The target is an ANTAR domain-containing protein from Nocardia.

Target sequence: MSEPERTEALDRQLRLFCHLMLGSADAAEHMMRQIHRHALEHQVGQQDQRSERLRLFGIAADLCGVHPTAPP

Starting antibody Fv, numbered sequentially along each chain: VH: QVQLVQSGAEVKKPGASVKVSCKASGYIPDLYVDNWVRQAPGQGLEWMGWIIASFDLTNYAQKVQGRVTMTADTSTSTAYMDLRSLRSDDTAVYYCARHSFEPESDTLSVWGQGTTVTVSS VL: DIVMTQTPLSLSVTPGQPASISCKSSQSLLATDGDTYLYWYLQKPGQPPQLLIYKASNRYSGVPDRFSGSGSGTDFTLKISRVEAEDVGIYYCMQSVELPITFGQGTKVEIK

In silico complex, binder last:
């Protein structure tokens, strides 16, 4: 899977997560913009795919007001 | 090519509880959502709620709020739906249905075979 | 909650003839992301529902091309160009633009 395909897959996953948490597709679209903005402001250097996935879902959970597990 | 296999039929009395299981096999992604949908005899489909097992997060339909608990065991890829204080109008076929986070499967695209729950005196 | 209304509720079709099922929603299913969150399912006798059409007009993998979905906003149509014996069952529209997920009442299609 190419890098753009992996990025698109992650965006679909985040969007569905936000959709389920916030209850609508429109709220999810608005939240996706916030997640991407927050990710750019706190961008870390090189990361593997799994670490970036965990980081972005952490941002999504925080912005959606959800605390799925104990602190990292 | 994920398959969902549910537990067998149940006959219960009013006031009892029932726990239906839904085991996934085949490809299991890191993130998925299991929904529960029921169908009373001769009636349409009614969404009951969802669980995101990896986050231990749930959302229940208002009509069953307070009587349902959805749980999951990620080590066995099994979801559970526990419905308490059963009434005769809870008689239905109970389905699990999976949202995966893949293209064409960002909706309820994979369904279990259904579990008939009969609540009678 | 978004109410989904199907018409007709029952349909008898001569084999080889077309069938058309209407679904109307109480609110628009078009989201700001440009997608329309409308889905069609077929429940064959004794089986769970199976996905036919996603996002209003896209056929799910393995679904014959005699099935097509159309419509926008609040008005949607499922068409079967030539009904076959295996198409017998109850057809449901479903929306997921917002929770709770809701279904139409179903349209029973049978062969006469």
């Amino acid at each position: 899977m190419s890098e753009p395909e992996r990025t698109e897959a992650l965006d679909r996953q985040l969007r569905l997560f936000c959709h389920l948490m916030l209850g609508s597709a429109d709220a999810a679209e608005h939240m996706m913009r916030q997640i991407h903005r927050h990710a750019l402001e706190h961008q870390v250097g090189q990361q593997d795919q799994r670490s970036e996935r965990l980081r972005l879902f952490g941002i999504a959970a925080d912005l959606c007001g959800v605390h799925p597990t104990a602190p990292p | 090519q994920v398959q969902l296999v549910q537990s067998g039929a149940e006959v219960k009395k009013p006031g009892a509880s029932v726990k239906v299981s839904c085991k996934a096999s085949g490809y299991i992604p890191d993130l998925y959502v299991d929904n529960w949908v029921r169908q009373a005899p001769g009636q349409g489909l009614e969404w009951m709620g969802w669980i995101i097992a990896s986050f231990d997060l749930t959302n229940y339909a208002q009509k069953v709020q307070g009587r349902v608990t959805m749980t999951a065991d990620t080590s066995t890829s099994t979801a559970y739906m526990d419905l308490r204080s059963l009434r005769s109008d809870d008689t239905a076929v109970y389905y699990c249905a999976r949202h995966s986070f893949e293209p064409e499967s960002d909706t309820l695209s994979v369904w279990g075979q259904g579990t008939t729950v009969t609540v009678s005196s | 909650d978004i109410v989904m209304t199907q018409t007709p509720l029952s349909l008898s079709v001569t084999p080889g003839q077309p069938a058309s099922i209407s679904c109307k929603s109480s609110q628009s299913l078009l989201a700001t992301d440009g997608d329309t969150y409308l889905y069609w399912y077929l429940q064959k006798p004794g089986q769970p529902p199976q996905l036919l059409i996603y996002k209003a007009s896209n056929r799910y993998s393995g679904v014959p091309d005699r099935f097509s979905g159309s419509g926008s906003g609040t008005d949607f149509t499922l068409k079967i160009s030539r009904v076959e014996a295996e198409d017998v069952g109850i057809y449901y529209c479903m929306q997921s633009v917002e929770l709770p997920i809701t279904f139409g009442q179903g349209t029973k299609v049978e062969i006469k």

Nothing here is measured in a laboratory: the structures are computed, and each effect is judged from the predicted interface.

## Mutant 1: L:Leu99

If L:Leu99Phe is introduced into the binder, predicted binding improves. (L: and H: mark the light and heavy chains; target residues have no prefix.) In CDR-L3, the leucine touches only Gly23, with which it shares a backbone hydrogen bond. Phenylalanine keeps both interactions and also reaches His19 and Leu20, so the gain probably comes from covering more of the adjoining helix. This mutant becomes the baseline.

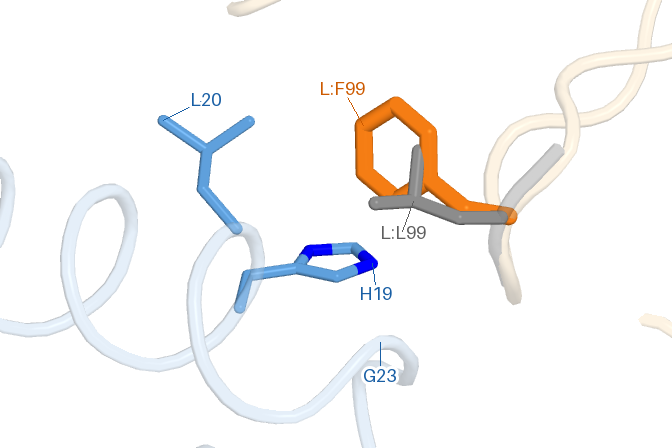
L:Leu99Phe beside His19, Leu20 and Gly23, with the old side chain gray, the new one orange and target residues blue. In every panel, a dashed line is a polar contact in that particular model; a bond that most other predictions lack is treated as absent in the text.

## Mutant 2: H:Phe55, H:Pro103, L:Asp33

Together, H:Phe55Tyr, H:Pro103Asp and L:Asp33Asn seem to enhance predicted affinity. The tyrosine stays against Phe17 and Pro68 but exchanges Phe57 and Pro72 for Val66 and His67, while neighboring H:Ser54 gains hydrogen bonds to Thr69. H:Asp103 replaces packing against Arg12 with a backbone hydrogen bond. L:Asn33 removes a negative charge beside Glu29 and hydrogen-bonds to it instead. Any of these could help, and all three are carried forward.

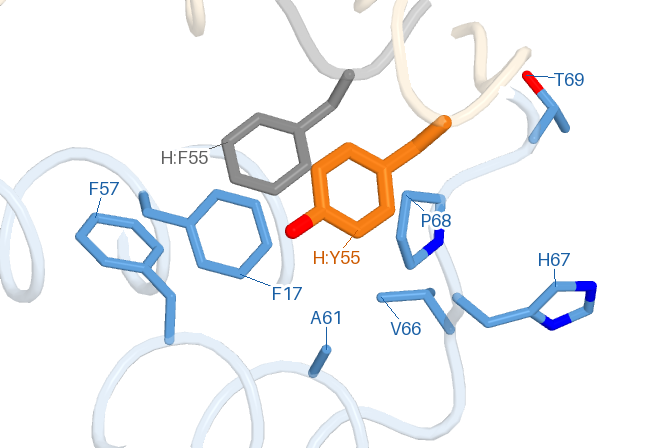
H:Phe55Tyr with Phe17, Phe57 and the target loop from Val66 to Thr69.

## Mutant 3: H:Leu31, H:Leu57, L:Val97

What the H:Leu31Pro, H:Leu57Ile and L:Val97Ile mutant does to predicted binding is reduce it. Each position keeps its partners: respectively Phe57, Met21 with Val66, and His19 with Ala25. The contacts do not explain the loss, and the baseline stands.

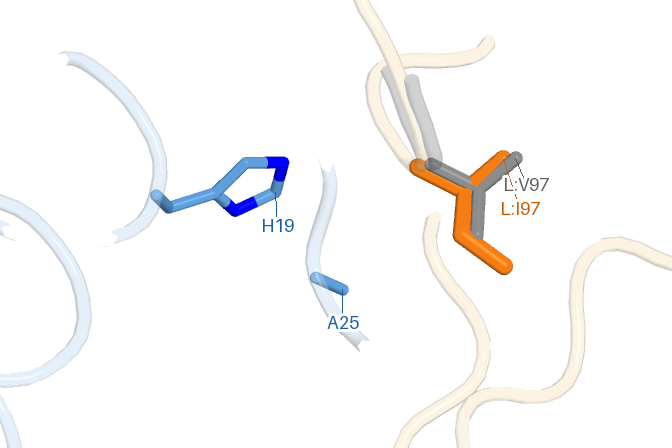
L:Val97Ile beside His19 and Ala25.

## Mutant 4: H:Pro29, H:Trp50, H:Asp103

If H:Pro29Leu, H:Trp50Leu and H:Asp103Ser are introduced, binding is expected to stay about the same. Neither residue at H:29 has a lasting contact, and serine preserves the backbone bond to Arg12. H:Leu50 holds Leu20 but loses Met21, perhaps offset by new contacts from H:Ile52 to Phe17 and Leu20. The mutations are not kept.

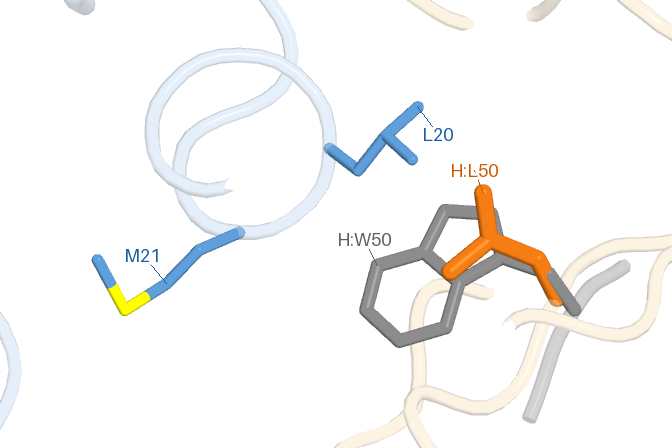
H:Trp50Leu beside Leu20 and Met21.

## Mutant 5: H:Val33, H:Tyr55, H:Glu102

H:Val33Ala, H:Tyr55Arg and H:Glu102Asp seem to leave modelled affinity intact. Alanine only grazes Leu20, which valine covers, and either acid at H:102 is peripheral. Arginine retains Phe17 but gives up Val66, His67 and Pro68, and H:Ser54 releases Thr69. The hold on this target loop therefore appears dispensable here. The baseline is unchanged.

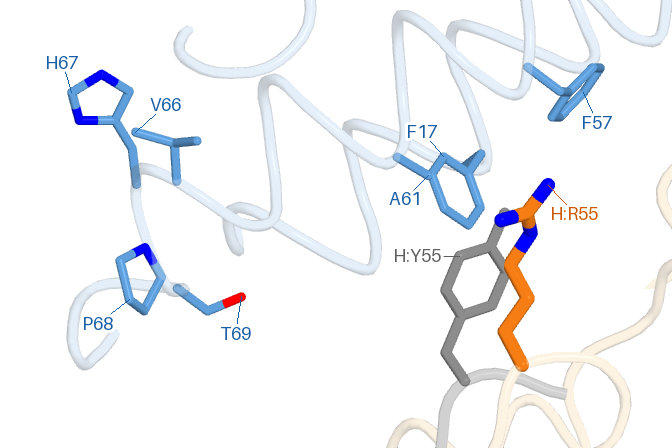
H:Tyr55Arg with Phe17, Phe57 and Val66 through Thr69.

## Mutant 6: H:Leu31

The effect of H:Leu31Asp on computed binding is to reduce it. This CDR-H1 position trades packing against Phe57 for a salt bridge with Arg53, and CDR-H3 loses contacts with Arg12 and Gln13. The ion pair probably fails to repay the loss of nonpolar burial, since charged groups must shed water to meet. Leucine stays.

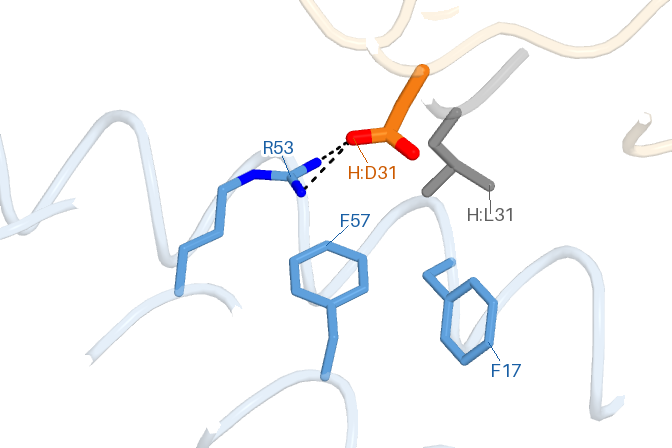
H:Leu31Asp among Phe17, Arg53 and Phe57.

## Mutant 7: H:Pro29, H:Trp50, L:Glu98

If H:Pro29Val, H:Trp50Thr and L:Glu98Leu are introduced, predicted binding weakens sharply. H:29 remains out of steady contact, and L:98 still rests against Ser24. Threonine keeps Leu20 and loses Met21, but so does the tolerated leucine of mutant 4, so that loss alone is no explanation. A small polar residue may support CDR-H2 poorly, as the loop also sheds contacts with Val66 and Thr69, but the cause is not isolated. The baseline stands.

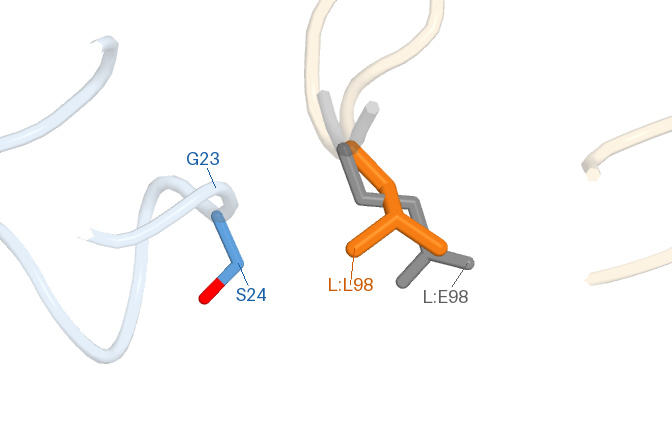
L:Glu98Leu beside Gly23 and Ser24.

## Mutant 8: L:Phe99

L:Phe99Tyr seems to preserve predicted affinity. Tyrosine keeps the Gly23 backbone bond and lies against His19, Leu20 and Gly23. Its hydroxyl adds no hydrogen bond to the target, suggesting that the ring does the same work in both residues. Phenylalanine is retained.

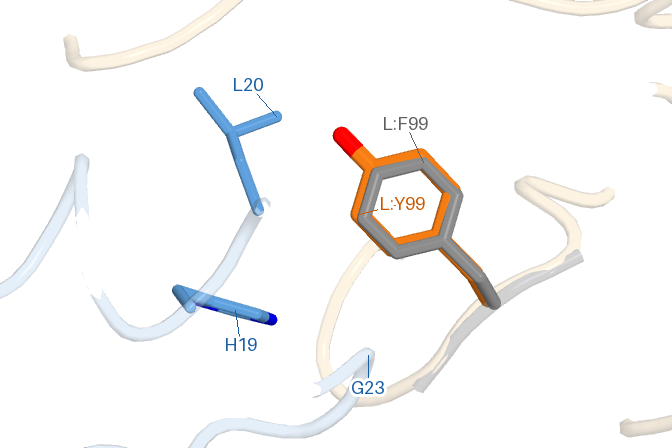
L:Phe99Tyr with His19, Leu20 and Gly23.

## Mutant 9: L:Ser96

What L:Ser96Gly does to modelled binding is essentially nothing. This CDR-L3 residue bonds to His19 through its backbone, which glycine can do equally well. Serine remains in the baseline.

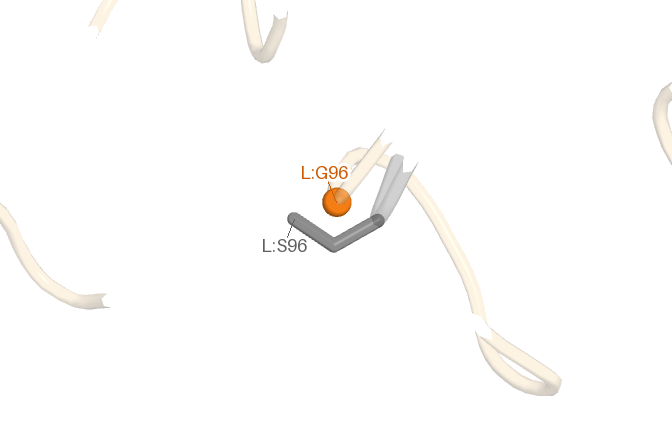
L:Ser96Gly, with no target residue near enough to be drawn.

## Mutant 10: H:Phe101, H:Asp106, L:Ala31

If H:Phe101Tyr, H:Asp106Asn and L:Ala31Tyr are introduced, binding is predicted to weaken greatly. The mutant cannot be placed reliably on the target, so its contacts are unknown. In the baseline, H:Phe101 nestles among Gln13, Leu16, Phe17 and Leu20, H:Asp106 forms a salt bridge with Arg12, and L:Ala31 skims Ala25 and Asp26. A buried hydroxyl, a lost charge pair and crowding in CDR-L1 are all plausible penalties. None of the mutations is kept.

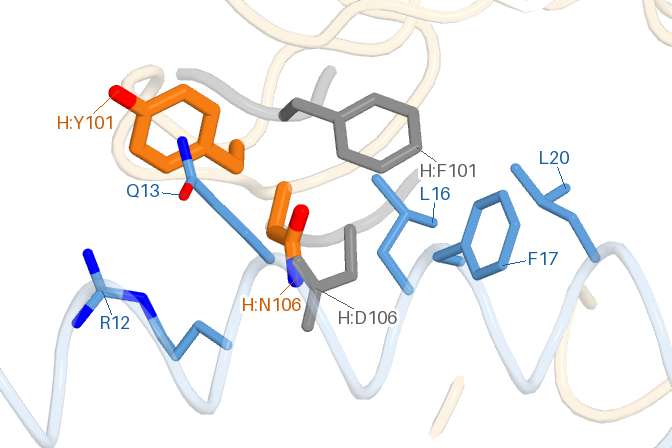
H:Phe101Tyr and H:Asp106Asn with Arg12, Gln13, Leu16, Phe17 and Leu20.

## Mutant 11: H:Asp30, H:Ser54, H:Asp106

H:Asp30Trp, H:Ser54Leu and H:Asp106Trp seem to diminish computed affinity. Leucine preserves the backbone bonds to Thr69, but two salt bridges disappear. H:Trp30 now lies against Arg53 and Phe57, and H:Trp106 against Arg12 and Arg15. Aromatic packing is apparently a poor substitute for charge pairing at one or both sites. The baseline stands.

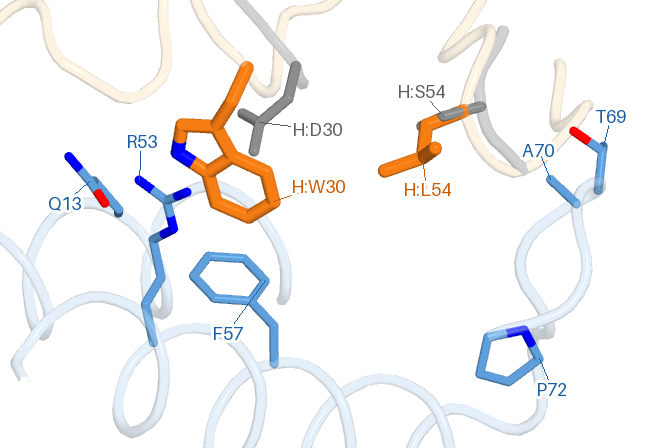
H:Ser54Leu and H:Asp30Trp with Arg53, Phe57, Thr69 and Pro72.

## Mutant 12: H:Leu57, H:His99

What H:Leu57Ala with H:His99Ile does to predicted binding is improve it. Alanine keeps Met21 and lets go of Val66. In CDR-H3, histidine only brushes Leu16 and Leu20, whereas isoleucine settles against Leu16. A nonpolar side chain plausibly suits this hydrophobic helix face better, although the two contributions cannot be separated. Both mutations enter the baseline.

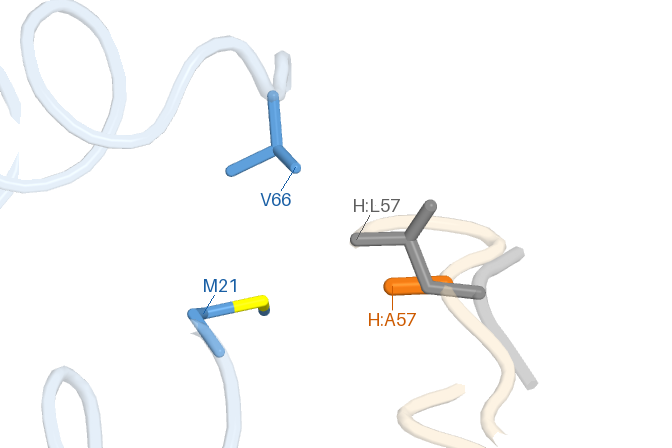
H:Leu57Ala beside Met21 and Val66.

## Mutant 13: L:Asn33, L:Tyr37

If L:Asn33Glu and L:Tyr37Trp are introduced, expected binding stays about the same. Tryptophan covers His19 and Ala25 as tyrosine does. Glutamate still touches Arg15 and Glu29 but loses the hydrogen bond to the latter; nearby Arg15 may soften the repulsion between the acids. Neither mutation is adopted.

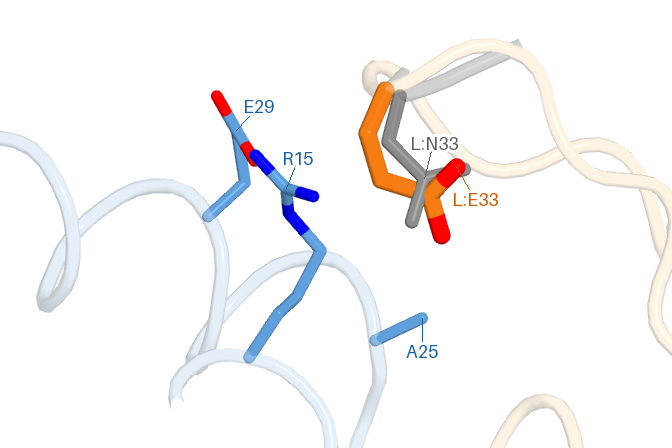
L:Asn33Glu among Arg15, Ala25 and Glu29.

## Mutant 14: H:Ser54, H:Asp103, L:Phe99

H:Ser54Gly, H:Asp103Gly and L:Phe99Leu seem to lower predicted affinity. H:Gly54 keeps only part of the bonding to Thr69. H:Gly103 loses its bond to Arg12, and the salt bridge from H:Asp106 goes too, perhaps because glycine loosens CDR-H3. Leucine withdraws from His19 and Leu20, reversing mutant 1, and so probably shares in the loss. The baseline is unchanged.

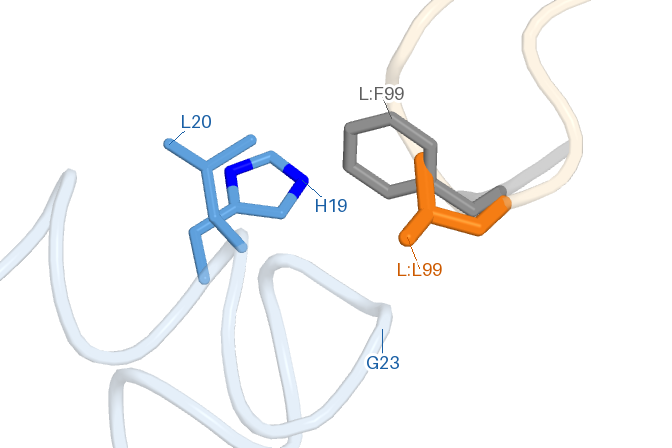
L:Phe99Leu with His19, Leu20 and Gly23.

## Mutant 15: H:Phe101, L:Ala31, L:Tyr37

The effect of H:Phe101Thr, L:Ala31Ile and L:Tyr37His on modelled binding is a large reduction. Threonine reaches Gln13 and Leu16 but no longer Phe17 or Leu20. L:His37 loses His19 and scarcely meets Ala25. New packing by L:Ile31 against Ala25 and Asp26 does not rescue the mutant, which is set aside. Losing the two large rings is a likely cause, though enlarging L:31, as in mutant 10, may also cost something.

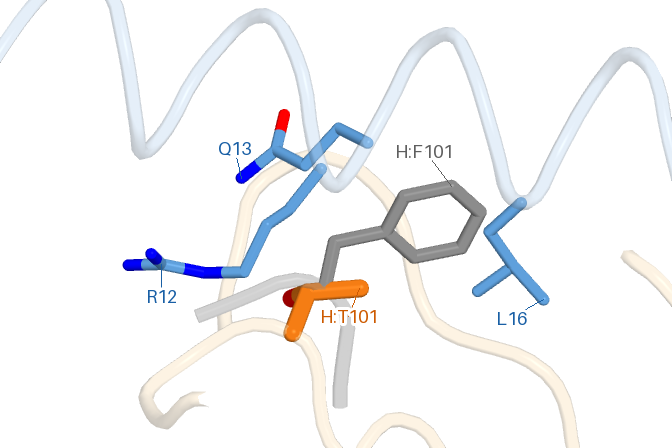
H:Phe101Thr with Arg12, Gln13 and Leu16, the old binder superposed on the new pose.

## Mutant 16: L:Phe99

If L:Phe99Gln is introduced, predicted binding is about unchanged. Glutamine keeps the Gly23 interactions and replaces ring packing with hydrogen bonds to the backbone of His19 and Leu20. Engaging these two residues, which leucine fails to do, seems to matter more than aromaticity. Phenylalanine stays.

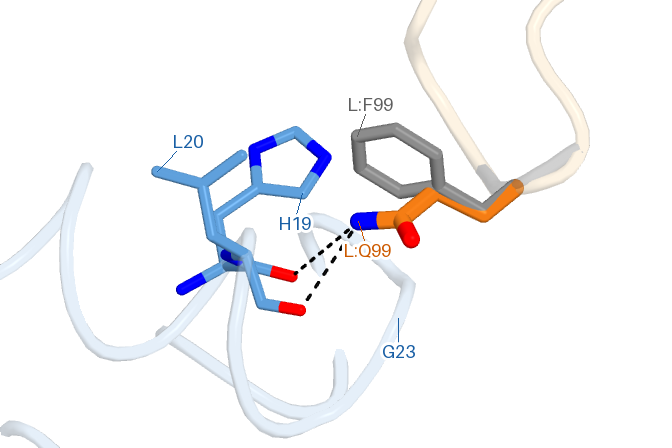
L:Phe99Gln with His19, Leu20 and Gly23.

## Mutant 17: H:Ser54, H:Tyr55

H:Ser54Val with H:Tyr55Asn seems to diminish predicted affinity. Valine loses the bonds to Thr69, while asparagine leaves Val66, His67 and Pro68 and hardly reaches Phe17. Mutant 5 tolerates release of the same loop with H:55 still against Phe17, which points tentatively to that contact as the important one. Neither mutation is kept.

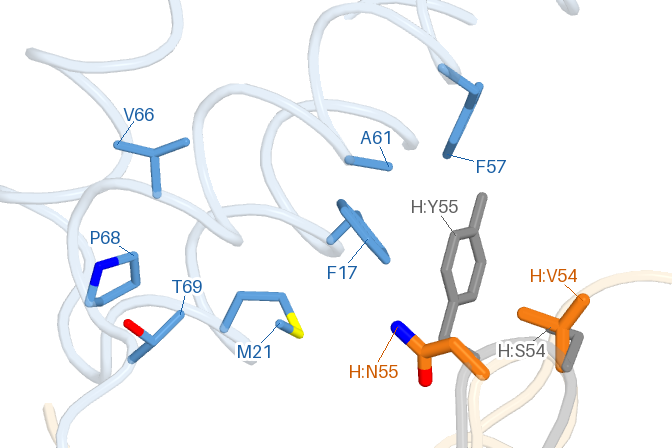
H:Tyr55Asn and H:Ser54Val with Phe17, Met21, Val66, Pro68 and Thr69.

## The resulting design

The best design is mutant 12, predicted to bind far better than the start. It carries H:Phe55Tyr, H:Leu57Ala, H:His99Ile, H:Pro103Asp, L:Asp33Asn and L:Leu99Phe.

Final sequence: VH: QVQLVQSGAEVKKPGASVKVSCKASGYIPDLYVDNWVRQAPGQGLEWMGWIIASYDATNYAQKVQGRVTMTADTSTSTAYMDLRSLRSDDTAVYYCARISFEDESDTLSVWGQGTTVTVSS VL: DIVMTQTPLSLSVTPGQPASISCKSSQSLLATNGDTYLYWYLQKPGQPPQLLIYKASNRYSGVPDRFSGSGSGTDFTLKISRVEAEDVGIYYCMQSVEFPITFGQGTKVEIK

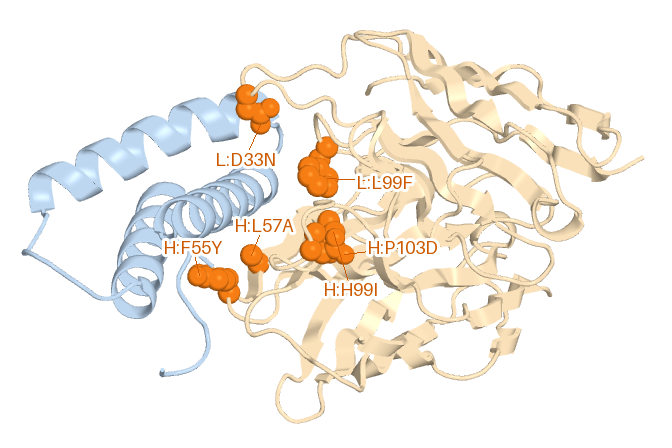
The final complex, with the target pale blue, the binder pale orange and side chains that differ from the start as orange spheres.

## What the target asks of a binder

The predictions favor nonpolar cover for the helix face formed by Leu16, Phe17, Leu20 and Met21: phenylalanine at H:101, isoleucine at H:99, tryptophan or leucine at H:50, and a side chain at H:55 long enough to lie against Phe17. At the edges, they favor aspartates at H:30 and H:106 opposite Arg53 and Arg12, and a large ring at L:37 over His19 and Ala25. These preferences are inferred from combined mutations. Single mutations give firmer support to leucine over aspartate at H:31, against Phe57, and to a residue at L:99 that engages His19 and Leu20 by packing or hydrogen bonding.

Positions that bond through the backbone, such as L:96 and H:103, allow some variation. The changes to avoid, on these predictions, are small polar residues in place of the large hydrophobic ones and removal of the acids facing the arginines, even when the replacement makes new contacts.